Reshaping a nanobody against a DUF3617 family protein

An exposed phenylalanine sat on one strand of the target, a DUF3617 family protein, with a tyrosine and a proline nearby and a cluster of charged side chains farther along the sheet. A 124-residue nanobody was modelled against this surface. Every structure and every effect on binding described here came from computation, and none was measured.

Target sequence: MFGQLRPGTWGIRERGEDRARRVCLRSERDLVQLRHRGQSCRRIVIEDNASAATIQYSCGGSGYGRTSIRRESPDLVQLRTDGFDGGAPFSFEAEGRRVGDCR

Starting nanobody: QVQLVESVGGLVQPGDSLRLSCAASGPLDNIHSIAWFRQVPGKEREFVSHIDVYGMIAYADSVEGRFTISRDSAKRTVYLQMNTLAPEDTAAYYCAAYAYTYDGGRRGVEVDSWGQGTLVTVSS

Backbone model:
């Protein structure tokens, strides 16, 4: 799945929010670890095919997540992530859309 | 609202083990996860352990390697196995249930309910 995504800057917008967070897509971690950005965490691939991926990741005491990604096009994904971040659980859906090149 | 009942705690010696249970009843179909917290009088409630519907688990650094959380779905019960107990583990232990929320189409998670708490005392 991740090899089917166009490289560049992606806007990630949580469902129900007006703004998108921009991220330079350097690795699958940038779309998977949305609540644990920049952390080196252990990953387990649950599913990964041409159109979908489900990744579990664990960051020790900092928590964990489970992110499901469905690719609609090389520039568009739908994400769902559940987990635990710093003492609080999280669950949300988001849309990722390529918006340009990384700077 | 989900109801949570913790098992009776206890008075134990340093190095002992104790197992707590958290039995859940009521509407469970919207539950995201169950967590254990503890509180020493005069201090804020401290995270201990967490298990979600996918079986993902988290521990506070202070208990990792000594405590184990597990779930028996048939009995609707979450357990906390506490090994190698030390005086600093003395606290009131609470379980909490987190539920999914849907507000204006936005998915989230919030605490649904707390147990009554159970006292664990590790003597010196």
């Amino acid at each position: 799945m991740f090899g089917q995504l166009r490289p560049g800057t992606w806007g990630i917008r949580e469902r129900g929010e007006d703004r998108a967070r921009r991220v330079c897509l350097r690795s699958e971690r940038d779309l998977v670890q949305l609540r644990h950005r920049g952390q080196s965490c252990r990953r387990i691939v649950i599913e990964d095919n041409a159109s979908a991926a489900t990744i579990q990741y664990s960051c020790g005491g900092s928590g964990y997540g489970r992110t499901s990604i469905r690719r609609e096009s090389p520039d568009l994904v739908q994400l769902r992530t559940d987990g635990f971040d710093g003492g609080a659980p999280f669950s949300f859906e988001a849309e990722g859309r390529r918006v340009g090149d990384c700077r | 609202q989900v109801q949570l009942v913790e098992s009776v705690g206890g008075l134990v010696q340093p190095g002992d083990s104790l197992r707590l249970s958290c039995a859940a009843s009521g509407p469970l179909d919207n539950i995201h996860s169950i967590a254990w917290f503890r509180q020493v009088p005069g201090k804020e409630r401290e995270f201990v352990s967490h298990i979600d519907v996918y079986g993902m688990i988290a521990y506070a650094d202070s208990v990792e390697g000594r405590f184990t959380i597990s779930r028996d779905s048939a009995k609707r019960t979450v357990y906390l196995q506490m090994n190698t107990l030390a005086p600093e583990d003395t606290a009131a232990y609470y379980c909490a249930a987190y539920a999914y929320t849907y507000d204006g189409g936005r998915r989230g998670v919030e605490v649904d309910s707390w147990g009554q708490g159970t006292l664990v005392t590790v003597s010196s």

Residues are numbered sequentially along each chain, without an antibody numbering scheme. Each design made substitutions in the best nanobody so far, the incumbent.

The first design was D52T in CDR2, and predicted affinity fell. The aspartate had hydrogen bonded to the target's Y64 and rested against it. With threonine the complex could not be modelled reliably, so losing that bond was only a possible cause.

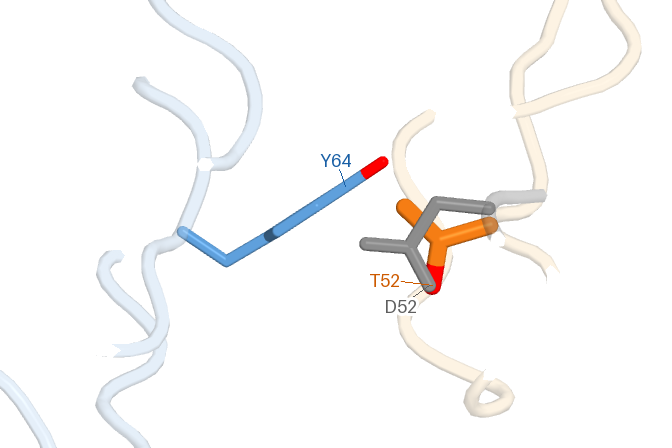
D52T beside target Y64, with the old side chain in gray, the new one in orange and the target in blue. Dashes in these pictures mark polar contacts in a single prediction; the description keeps to bonds found in a majority of the models.

Y54H, also in CDR2, left predicted affinity about the same. Both rings lay against the target's R66, which suggested that the smaller one could do a similar job. The starting nanobody remained the incumbent.

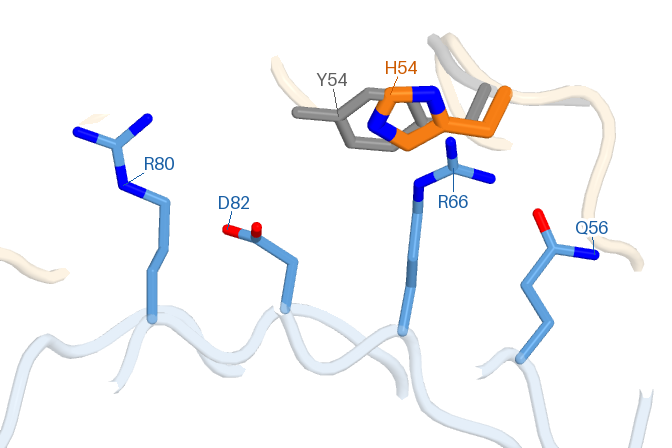
Y54H with target Q56, R66, R80 and D82.

With H50T in CDR2, predicted affinity rose sharply. Histidine had touched the target's Y64 and F84 and hydrogen bonded to Y64, whereas threonine kept only the F84 contact. Nearby, the binder's F47 reached target G87 and its Y98 reached target F84, while its A58 lost touch with F84. The smaller side chain may have let the surfaces settle into a fit worth more than the hydrogen bond. This design became the incumbent.

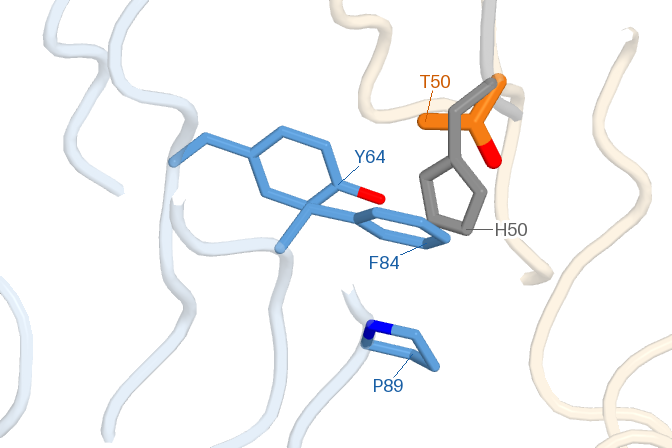
H50T with target Y64, F84 and P89.

G105A/G108M in CDR3 made no appreciable difference to predicted affinity and was not kept. Alanine made firmer contact with the target's R15, while methionine, like the glycine before it, only grazed target S91. The binder's R107 lost its salt bridge to target D82, so a gain and a loss may have cancelled.

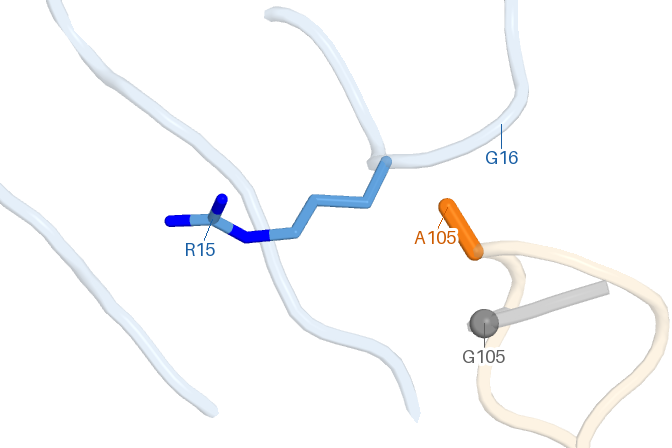
G105A with target R15 and G16.

Predicted affinity decreased with I57L/R107H. Either side chain at CDR2 position 57 hardly reached the target's Y64. In CDR3, arginine had stretched across target R80, S91, F92 and E93, forming a salt bridge with D82 and a hydrogen bond with S91. Histidine hydrogen bonded to R80 and E93 and avoided placing a positive charge beside R80, but gave up the other partners. Its shorter reach was the likelier cause, though the pair did not isolate it.

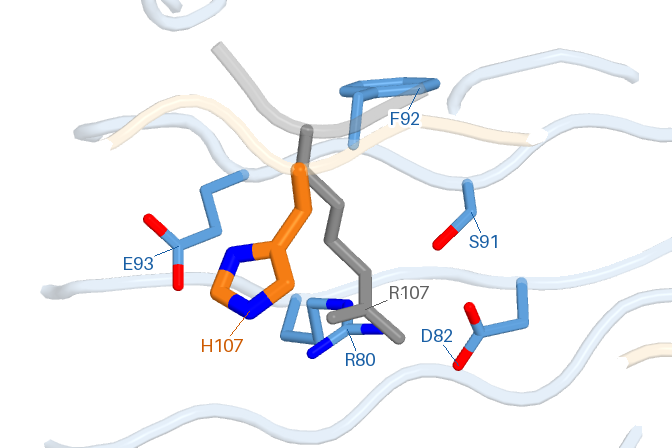
R107H with target R80, D82, S91, F92 and E93.

H32I/S33M in CDR1 was expected to hurt binding. In the incumbent, H32 lay against the target's F84 and P89 and hydrogen bonded to the backbone of F90, but isoleucine made no lasting contact. Methionine kept serine's contact with F84 and added P89. Elsewhere, the binder's T50 gained target Y64, but its D52 lost the hydrogen bond to Y64, and its F47 and Y98 lost the contacts gained with H50T. The added hydrophobic bulk apparently did not repay those losses.

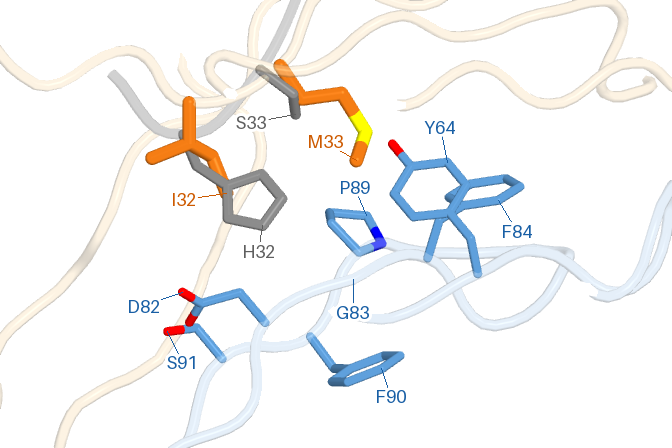
H32I/S33M with target residues including Y64, F84, P89 and F90.

G105Q left predicted affinity essentially unchanged. Glutamine, like glycine, only brushed the target's R15. The binder's R106 gained a hydrogen bond to the backbone of target G16, while its R107 traded bonds to target D82 and S91 for a salt bridge with E93, seemingly an even exchange.

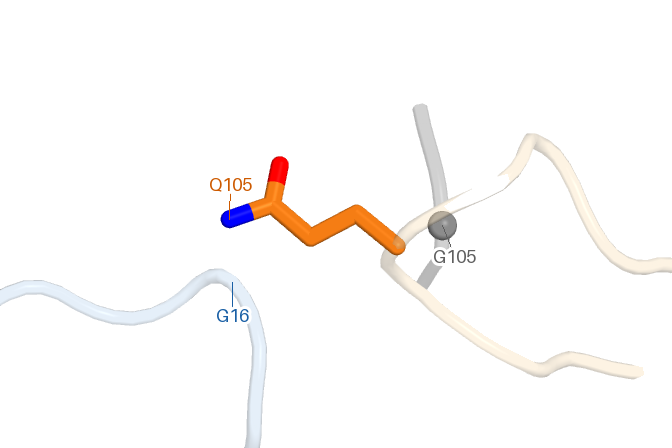
G105Q near target G16.

Predicted affinity fell steeply with V109D in CDR3. Valine had nestled against the target's P89, F90 and S91, and the variant had no dependable binding arrangement. A charge on this largely nonpolar stretch would probably have to shed water without finding a partner in return.

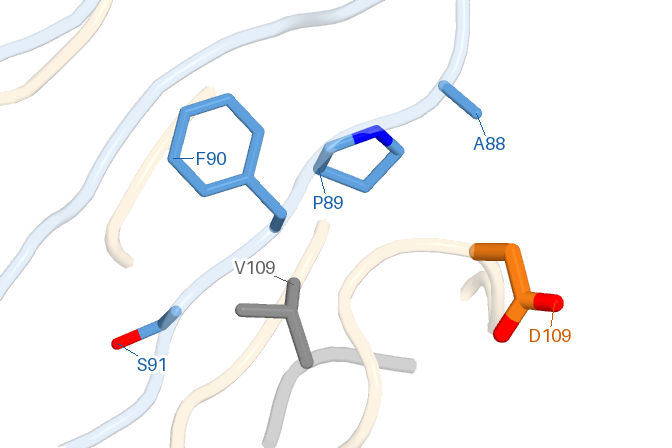
V109D laid onto the earlier design's pose, with target A88, P89, F90 and S91.

R107G decreased predicted affinity. Glycine merely skimmed the target's S91 and F92, abandoning arginine's salt bridge, hydrogen bond and broad packing. The binder's H32 also lost its bond to target F90, and its R106 lost a salt bridge to target E17. As the histidine variant had suggested, arginine seemed worth having despite the like charge on target R80.

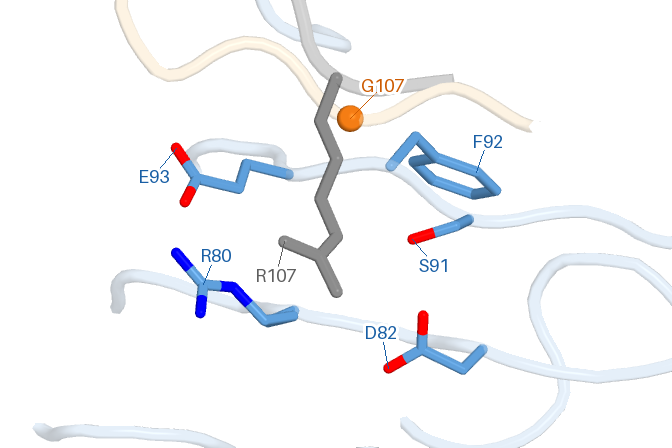
R107G with target R80, D82, S91, F92 and E93.

Y98D/Y100K in CDR3 was expected to hurt binding badly. The binder's Y98 had rested on target F84 and P89, and its Y100 on target S91. With both rings replaced by charged side chains, no trustworthy complex emerged. Lost aromatic packing was a plausible cause, but neither substitution could be blamed alone.

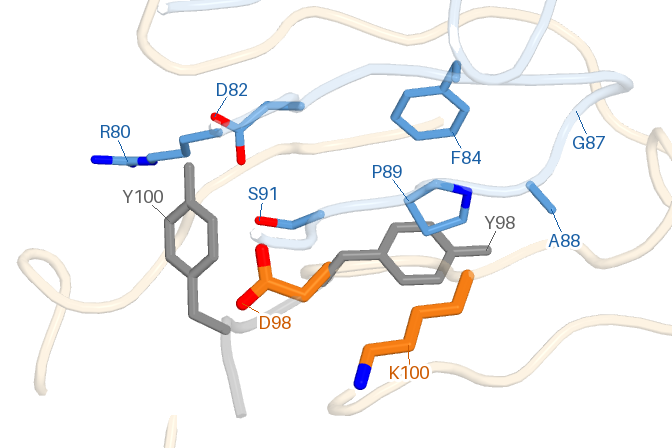
Y98D/Y100K laid onto the earlier design's pose, with target residues including D82, F84, P89 and S91.

A58I/G108T brought a large fall in predicted affinity. The binder's A58 in CDR2 had sat against target Y64, and its G108 had scarcely met target S91. Branched side chains might have crowded either spot, but the variant's placement was too uncertain to tell.

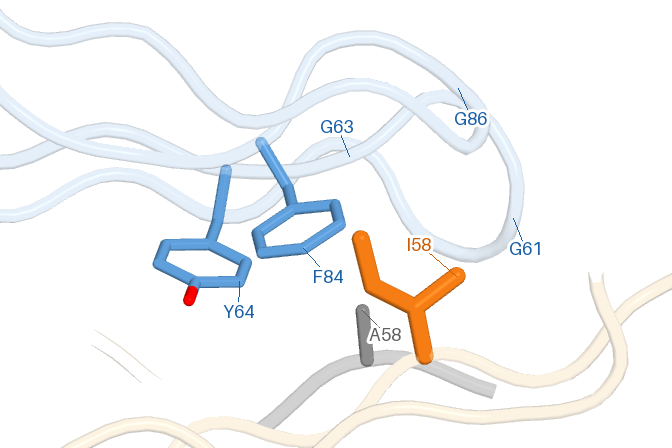
A58I with target G61, G63, Y64, F84 and G86.

With T50V/Y54D, predicted affinity decreased. Valine retained the contact with the target's F84, and aspartate added a salt bridge to target R66, but the binder's H32 lost its hydrogen bond to target F90. The missing threonine hydroxyl or tyrosine ring could have been responsible. Either way, a new salt bridge did not guarantee a better design.

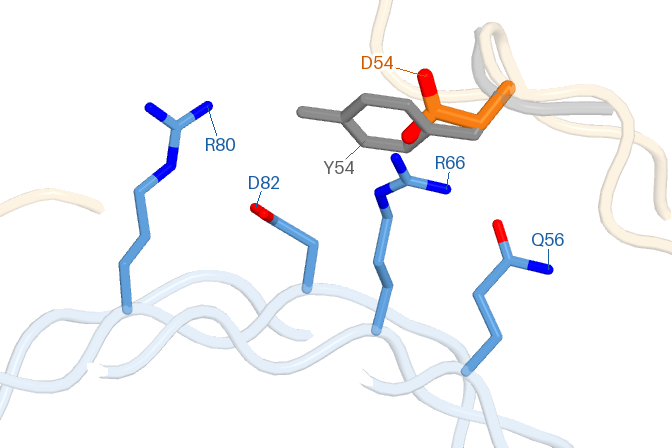
Y54D with target Q56, R66, R80 and D82.

G108A on its own was expected to hurt. Alanine stayed at the fringe of the target's S91, and the changes appeared elsewhere. The binder's Y100 gained a hydrogen bond to target D82, but its H32 lost the bond to target F90 and its R107 slipped off target F92. Glycine permits backbone shapes that other residues resist, so the effect may have travelled through the loop.

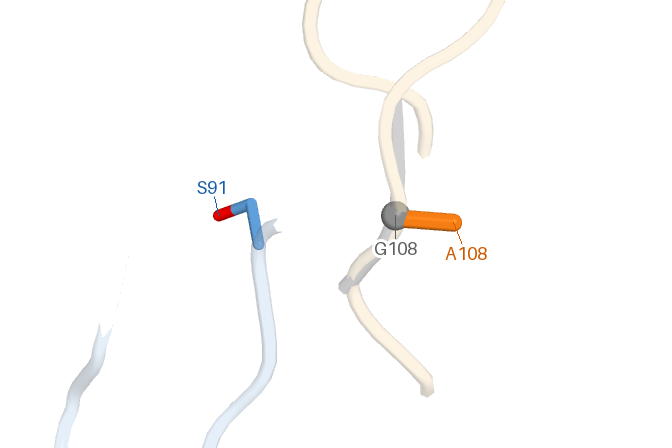
G108A beside target S91.

Predicted affinity held roughly steady with D52Y/Y54H. The new tyrosine touched the target's Y64, R66 and D82, with a backbone hydrogen bond to Y64 and a further hydrogen bond to D82, while histidine stayed against R66. The binder's T50 and H32 also gained contacts, but its R106 lost the salt bridge to target E17. The busier interface brought no clear benefit, and the incumbent still carried only H50T.

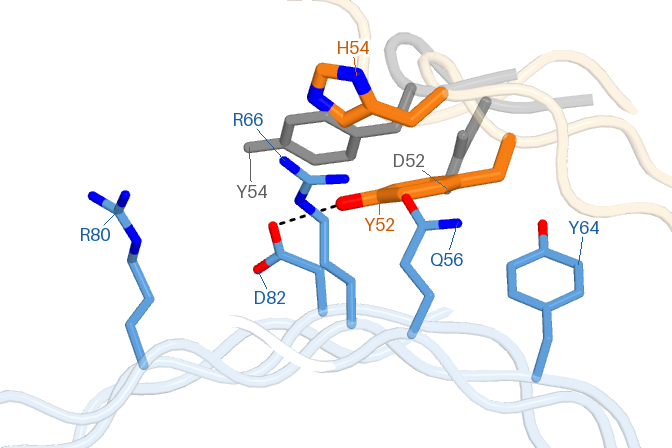
D52Y/Y54H with target Q56, Y64, R66, R80 and D82.

With G108S, predicted affinity fell. Serine made no more of the target's S91 than glycine had, and the neighbouring binder residue R107 lost its packing against target S91 and F92. This echoed the alanine result, although methionine had been tolerated alongside G105A, so a strict need for glycine could not be inferred.

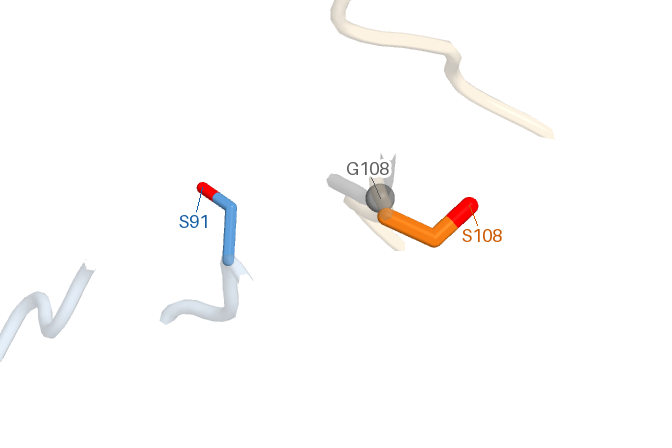
G108S beside target S91.

A58G/Y98F increased predicted affinity. Glycine largely withdrew from the target's Y64, while phenylalanine kept tyrosine's contacts with target F84 and P89. Target D82 gained a contact from the binder's Y54 and a hydrogen bond from its Y100. Trimming a methyl and a hydroxyl may have eased the fit, though their contributions could not be separated. Both substitutions joined H50T in the new incumbent.

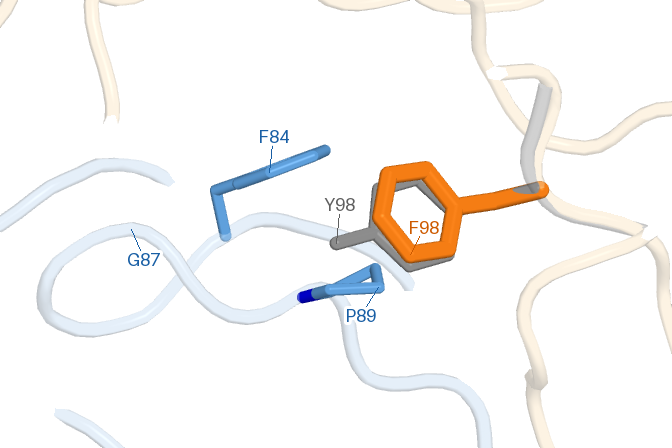
Y98F with target F84, G87 and P89.

H32Y was expected to help binding. Histidine had touched the target's F84 and P89 and bonded to the backbone of F90. Tyrosine kept F84, leaned on target D82, and hydrogen bonded instead to target Y64 and the backbone of G83. A ring with a polar group seemed to suit this position, consistent with isoleucine's earlier lack of contact, and the longer tyrosine could reach different partners. The substitution was carried forward.

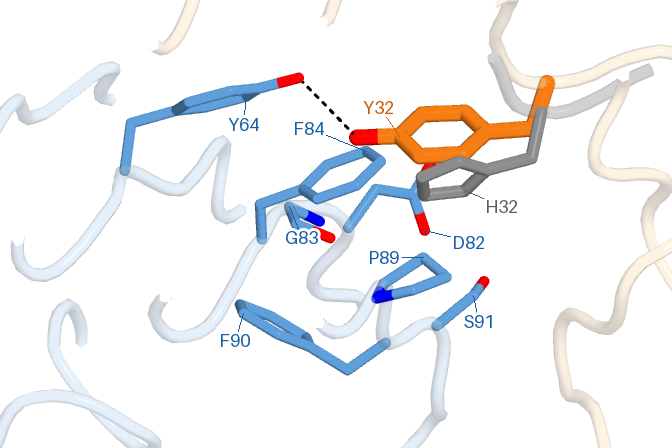
H32Y with target residues including Y64, D82, G83 and F84.

Y59H in CDR2 left predicted affinity about where it was and was not adopted. Both side chains only grazed the target's G60 and G61, so there was probably little to gain or lose.

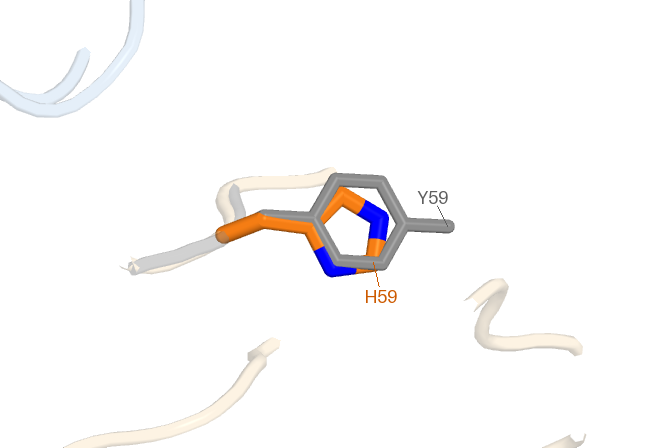
Y59H, with no target residue close enough to be drawn.

The best design overall was H32Y/H50T/A58G/Y98F, with a confidently modelled interface and a predicted affinity far above that of the starting nanobody.

Final nanobody: QVQLVESVGGLVQPGDSLRLSCAASGPLDNIYSIAWFRQVPGKEREFVSTIDVYGMIGYADSVEGRFTISRDSAKRTVYLQMNTLAPEDTAAYYCAAFAYTYDGGRRGVEVDSWGQGTLVTVSS

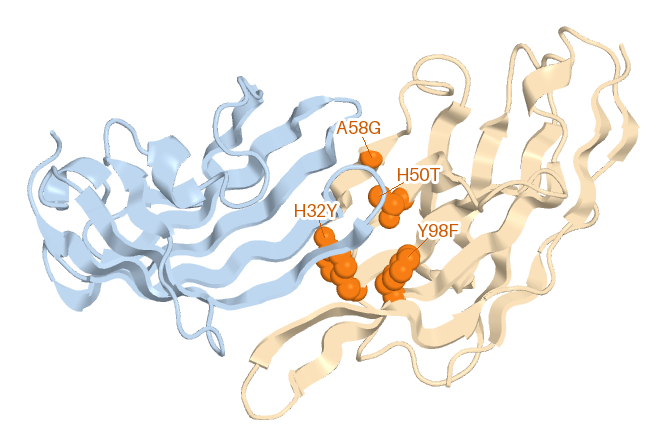
The final complex, with the target in pale blue, the binder in pale orange and the side chains changed by H32Y/H50T/A58G/Y98F as orange spheres.

The predictions favored a binder that surrounded the target's F84 with uncharged side chains: rings at binder positions 32, 47 and 98, and small residues at 33 and 50. Threonine in place of histidine at 50 gave the largest step. The target's Y64 was served by hydrogen bonds from the binder's Y32 and D52 and by packing from its T50 and M56, with glycine at nearby position 58. Around the target's R80 and D82, the favored design offered tyrosines at 54 and 100 and a long arginine at 107, while its V109 covered the target strand from P89 to S91.

The predictions argued against aspartate at binder position 109, a shortened side chain at 107, threonine at 52, and alanine or serine at 108. On the less certain evidence of paired substitutions, they also disfavored charges at 98 and 100, aliphatic replacements at 32 and 33, and branched bulk at 58 and 108. Overall they favored a close fit around the target's exposed rings, and an extra hydrogen bond or salt bridge was no assurance of a gain when contacts elsewhere gave way.